Substitutions in a minibinder against transmembrane protein 256 homolog

The binder covered a mostly helical, largely hydrophobic surface of transmembrane protein 256 homolog from Pentapetalae, where aliphatic and aromatic side chains lay among threonines and a few other polar residues. All structures and binding effects described here were predicted by a model, and none was measured in an experiment.

Target sequence: MDPSMWHRIAAVSGVAALGLGTYGAHVFKPENPTYKEVWQTASLYHLTHTAALLAAPITKHPNIFGGLLTTGILAFSGTCYTVALLEDRKYSTLAPFGGFAFIGAWASLLF

Starting binder, 70 residues: DEKIQELAQLIQQFMVIVAEFGLEDSPEARKKAIEELESLLKKLKEYGPDNPVGVGMIILTEMMLENLKQ

In silico complex, binder last:
Amino acid sequence: MDPSMWHRIAAVSGVAALGLGTYGAHVFKPENPTYKEVWQTASLYHLTHTAALLAAPITKHPNIFGGLLTTGILAFSGTCYTVALLEDRKYSTLAPFGGFAFIGAWASLLF
Amino acid sequence: DEKIQELAQLIQQFMVIVAEFGLEDSPEARKKAIEELESLLKKLKEYGPDNPVGVGMIILTEMMLENLKQ
């Protein structure tokens, strides 16, 4: 596996995370203010796990760690951004799978 | 609703494939991972581009396949 793949993914994700965080802070004005909190959670998890993705090449199982972190970013943060934008929790179905992907990524560091 | 559940199952399959290959470092496991990821990619593309999470999973799967086939 090319270790720079995870760095390239982290770079794209990091730029996206900063842009989406700025949007959430200054532009996003949901009718129901609880969705601003949903956006903030998505942004926090997006940025935190993007930073963790930089470590994937030095882990024992880069494909597990990097693959599951990226899956978590897509499924958890992507879903939470969608829920916040549409103000409709019906779209939250994929978020638990993103959470499990994050948990699996962190757990993989033990083996 | 039913379509979102289908995508959830495809994401689950991705996670299992990645975990199994990563725990077994062998030519046989690598060959099996490639075959399973190719089958999964076909299903992800048939699911279509309507959900951005699905599009992201297609791209991730393609990148992992390209790297595994080097």

Binder helix 1 ran from target T93, L94 and F97 past T71 to I64 and the loop residue H61. Binder helix 3 reached from target L74 and A75 to the target's N-terminal region around M5 and W6. Each mutant was compared with the parent sequence, meaning the best design up to that point.

L68V, in binder helix 3, was predicted to weaken binding. The leucine had only grazed target M1, and the valine made no lasting contact, while neighbouring binder N67 lost its contact with target D2. Valine's lower preference for helices may have unsettled this end of the binder. The leucine was retained.

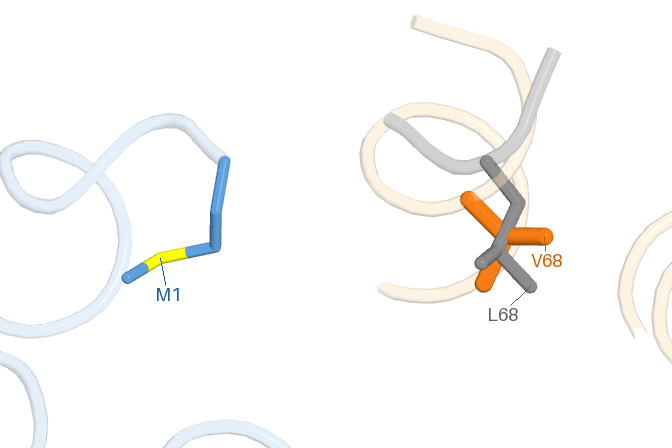
Binder substitution L68V near target M1, with the old side chain in gray, the new one in orange and the target in blue. These views use one predicted model apiece and draw its polar contacts as dashes; some don't hold up in repeat predictions, and the text doesn't count them.

G22W, in helix 1, left predicted binding about the same. The glycine backbone had formed a hydrogen bond to target H61. With tryptophan the binder took a different pose, in which the new residue lay against target H7 and hydrogen bonded to it. The new contacts may have offset the loss of the old arrangement, but the substitution was not kept.

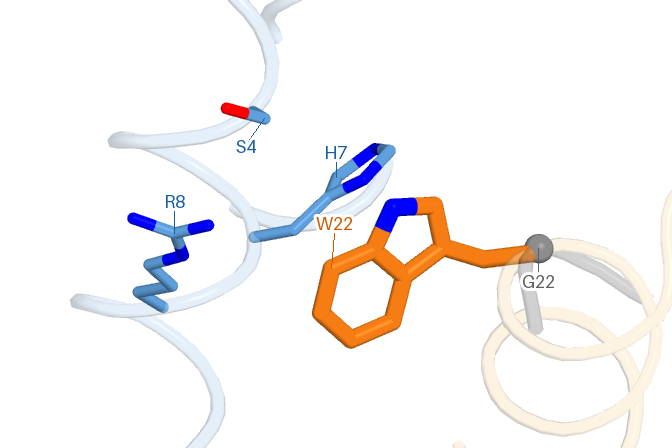
G22W with target S4, H7 and R8, the old binder overlaid on the new pose.

V53F/M57E made the design much less likely to bind, by the model. In the parent sequence, binder V53 sat among target L74, A75 and L94, and binder M57 rested on target T71. The mutant could not be placed reliably and was dropped. Either a bulky ring in a snug site or a partly buried carboxylate could have been responsible, and the pair did not separate them.

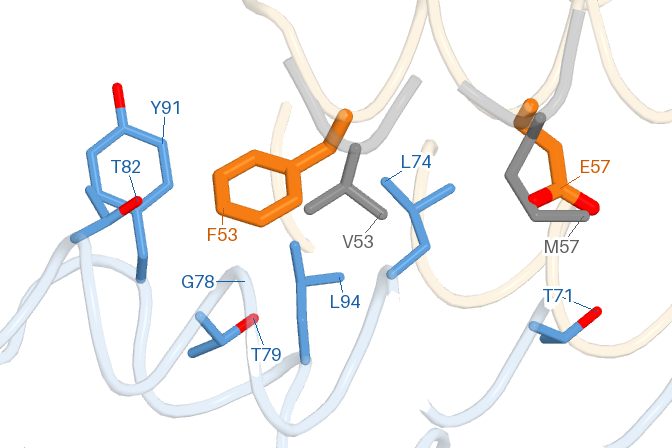
V53F/M57E with surrounding target residues, including T71, L74 and L94.

L60R/L68Q was predicted to be very harmful. Binder L60, in the middle of helix 3, had lain against target W6 and T70, whereas binder L68 only brushed target M1. No dependable complex emerged, so both leucines stayed. A charged arginine within a hydrophobic contact seemed the likelier cause, though the glutamine may have contributed.

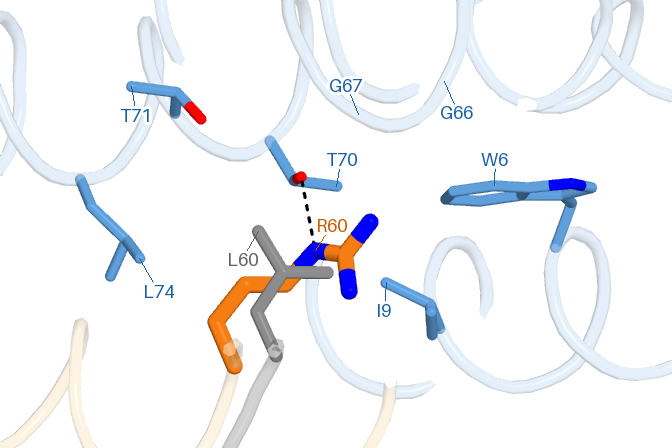
L60R with nearby target residues, including W6, I9, T70 and L74.

Q12M, in helix 1, was predicted to strengthen binding. Both side chains leaned on target F97, so the partner was unchanged. Methionine has a similar reach to glutamine but replaces the polar amide with a thioether, which probably suited the aromatic ring better. Binder N67 lost its contact with target D2, suggesting that this contact was dispensable. Q12M entered the parent sequence.

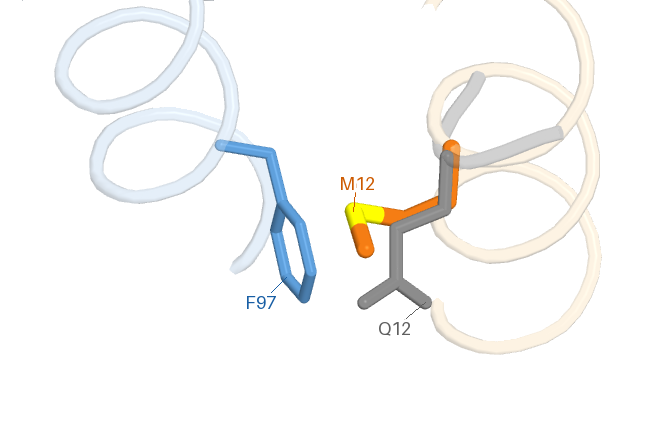
Q12M beside target F97.

N67K greatly weakened predicted binding. The asparagine, near the end of helix 3, had contacted target M1 and M5, and with lysine the model found no convincing placement for the binder. A longer, positively charged side chain may have fitted poorly against the start of the target chain. The asparagine was kept.

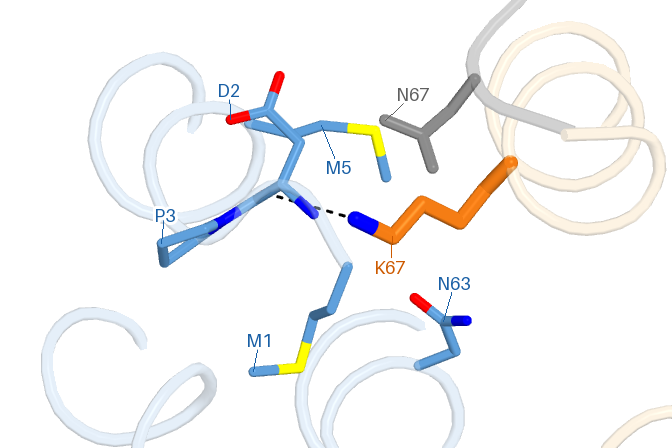
N67K with target M1, D2, P3, M5 and N63.

For A19D/G56A, the prediction was a large loss of binding. Binder A19 in helix 1 had only skimmed target I64, as had binder G56 in helix 3 with target L74, yet the mutant had no trustworthy pose. Aspartate may have brought charge too near a hydrophobic patch, or the added methyl at position 56 may have lacked room. Neither substitution was carried forward.

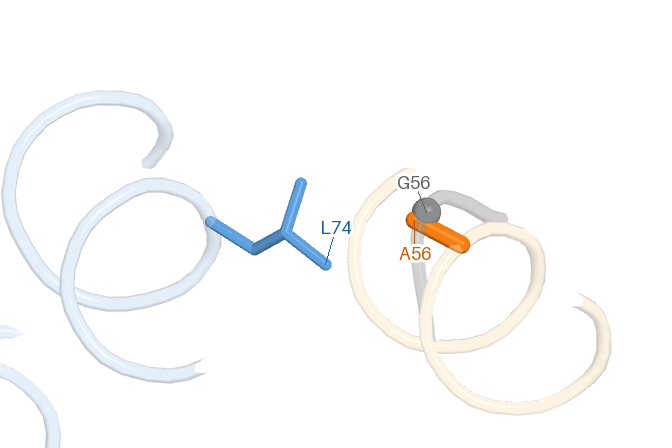
G56A beside target L74.

F21E, in helix 1, was predicted to strengthen binding greatly. Phenylalanine and glutamate alike made only marginal contact with target N63, but binder N67 gained a hydrogen bond to that residue. A charged side chain may have suited this polar edge better than a large ring and allowed the two asparagines to pair, although the direct contacts explained little of so large an effect. F21E joined Q12M in the parent sequence.

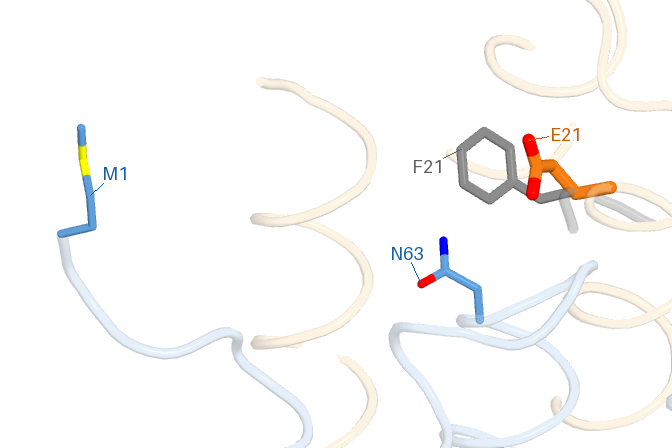
F21E with target M1 and N63.

Q9N/A19V, both in helix 1, made the design more likely to bind, by the model. Binder position 9 had no persistent contact with the target before or after. At position 19, valine kept alanine's light touch on target I64 and also reached target L68. A little more hydrophobic coverage was a plausible reason, but neither substitution was tested alone. Both were carried forward.

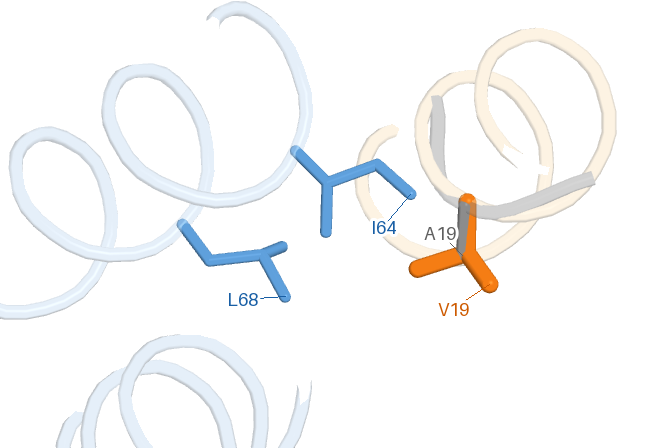
A19V with target I64 and L68.

F14H was predicted to be harmless, with no clear benefit. The phenylalanine in helix 1 had glanced off target G67 and T71, and histidine kept only the faint contact with T71. Elsewhere, binder V53 gained a contact with target G78 while binder V18 lost its packing against target I64. Position 14 appeared peripheral enough to accept a more polar ring. The parent sequence stayed as it was.

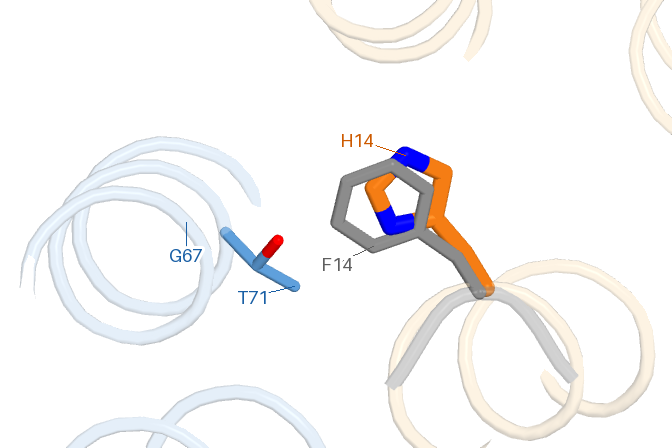
F14H with target G67 and T71.

V53L, in helix 3, weakened binding in the model. Leucine still met target L74 and L94 but lost the contact that valine had made with target A75. Since both residues are hydrophobic, shape was the likely difference, with the compact valine fitting more closely. That reading also agreed with the earlier mutant containing V53F. Valine remained.

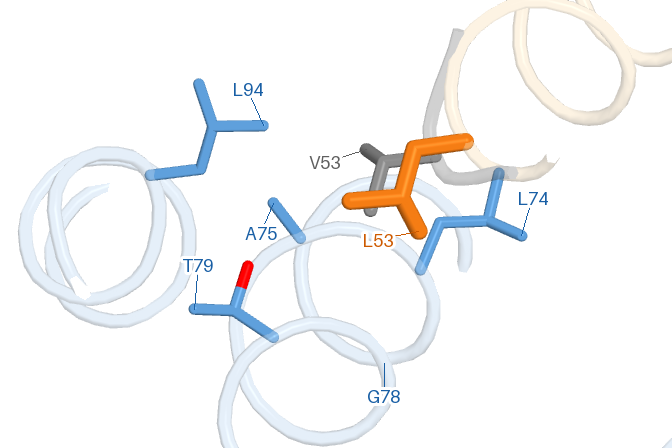
V53L with target L74, A75, G78, T79 and L94.

L23Y was predicted to be harmful. The leucine in helix 1 had rested against target I64. The mutant adopted another pose, with tyrosine against target H7, P57 and I58 and hydrogen bonded to the backbone of target L54. The larger, more polar ring may have been hard to accommodate at the original site, and its new contacts apparently did not compensate. The substitution was set aside.

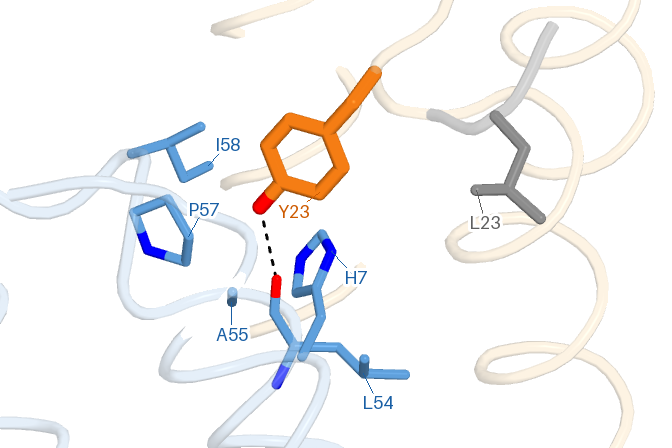
L23Y with target H7, L54, A55, P57 and I58, the old binder overlaid on the new pose.

With A8Q, the design was far less likely to bind, by the model. The alanine in helix 1 had sat against target F97, whereas the glutamine met target L47 in an altered pose. A methyl group probably let the helix approach the aromatic ring closely, leaving little space for a long polar side chain. Alanine was retained.

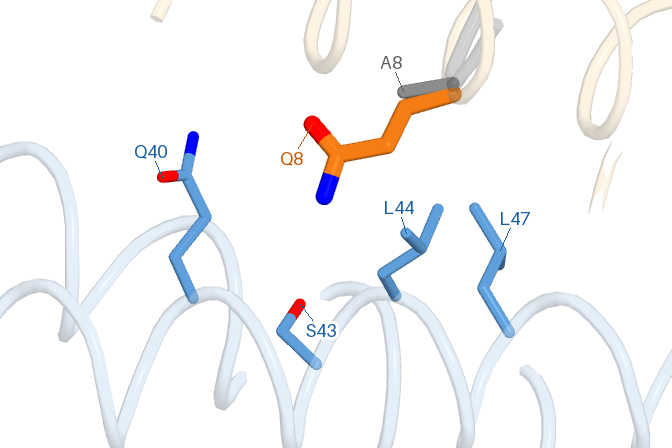
A8Q with target Q40, S43, L44 and L47, the old binder overlaid on the new pose.

M64N, in helix 3, was predicted to weaken binding. Methionine had spanned target W6 and N63, while asparagine only grazed target M5 and W6. Binder V18 also lost its contact with target I64. The short amide presumably lacked the reach and nonpolar surface to cover the tryptophan, and it was not adopted.

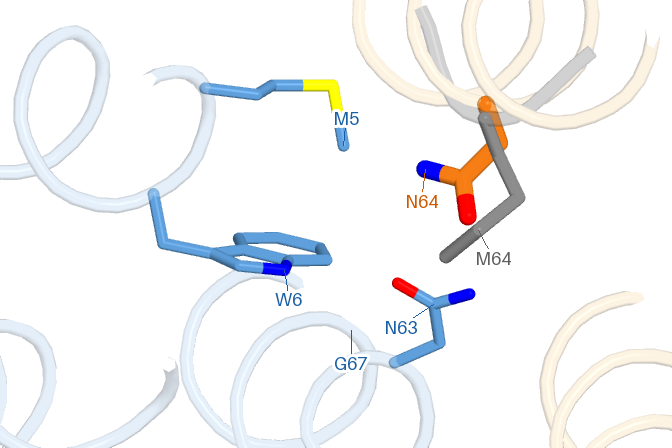
M64N with target M5, W6, N63 and G67.

The model predicted V18H to be harmful. Valine's close contact from helix 1 to target I64 gave way to loose contacts with target N63, I64 and L68. F14H had lost the same packing without a net penalty, so the cost may have come partly from placing a polar imidazole beside aliphatic side chains. The parent sequence kept its valine.

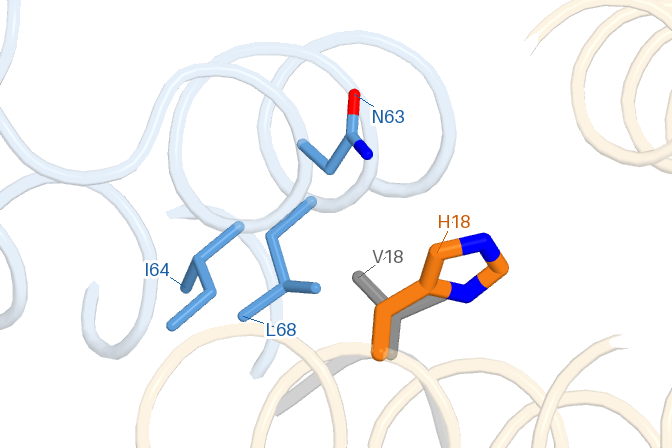
V18H with target N63, I64 and L68.

G22F was predicted to weaken binding severely and was not kept. Phenylalanine lay against target H61 and I64, but the glycine's backbone hydrogen bond to H61 was gone. A ring here may have prevented the close backbone approach that this pose needed. Bulk alone could not explain the result, since the larger tryptophan had been neutral, though in a different pose with a hydrogen bond of its own.

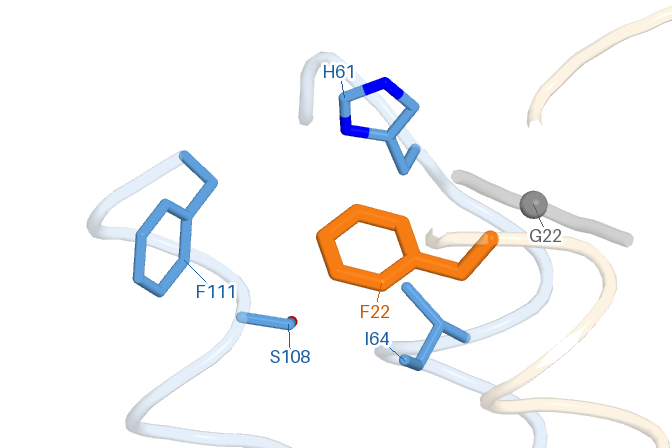
G22F with target H61, I64, S108 and F111.

The best design overall carried Q9N/Q12M/A19V/F21E and was, by the model, far more likely to bind than the starting binder. Its interface was predicted with confidence.

Final binder: DEKIQELANLIMQFMVIVVEEGLEDSPEARKKAIEELESLLKKLKEYGPDNPVGVGMIILTEMMLENLKQ

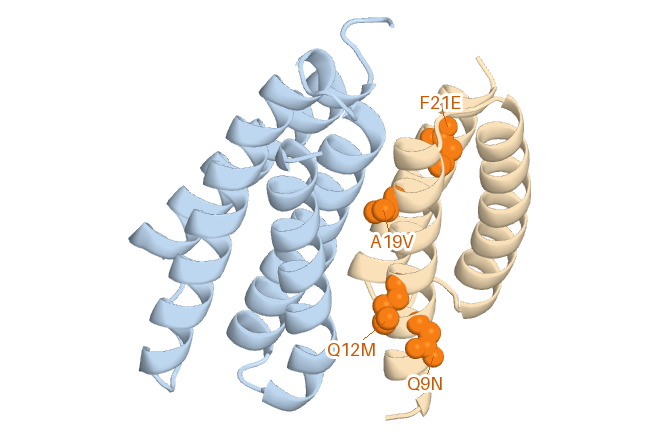
The whole final complex, with the target in pale blue, the binder in pale orange and the side chains of Q9N/Q12M/A19V/F21E as orange spheres.

Against this target, the predictions favored a closely fitted hydrophobic face built from binder helices 1 and 3. On helix 1, binder I4, L7 and I11 covered target L94, and target F97 was best met by a small alanine at position 8 and a methionine at 12. Binder M15 lay across target L68, T71 and A101, the aliphatic V18 and L23 of the binder covered target I64, and glycine at 22 offered its backbone to target H61. On helix 3, a compact valine at 53 fitted target L74, A75 and L94. Binder M57 and L60 met target T71 and T70, while the long, nonpolar M63 and M64 of the binder covered target M5, W6 and I9.

At the edge near target N63, the predictions favored polar binder residues, with glutamate at 21 and a hydrogen-bonding asparagine at 67. They also preferred leucine to valine at binder position 68, and supported valine at 19 together with asparagine at 9. They argued against larger side chains at binder positions 8, 23 and 53, phenylalanine at 22, polar replacements at 18 and 64, and lysine at 67. Charges at binder positions 19, 57 and 60 also looked best avoided, although that evidence came only from paired substitutions.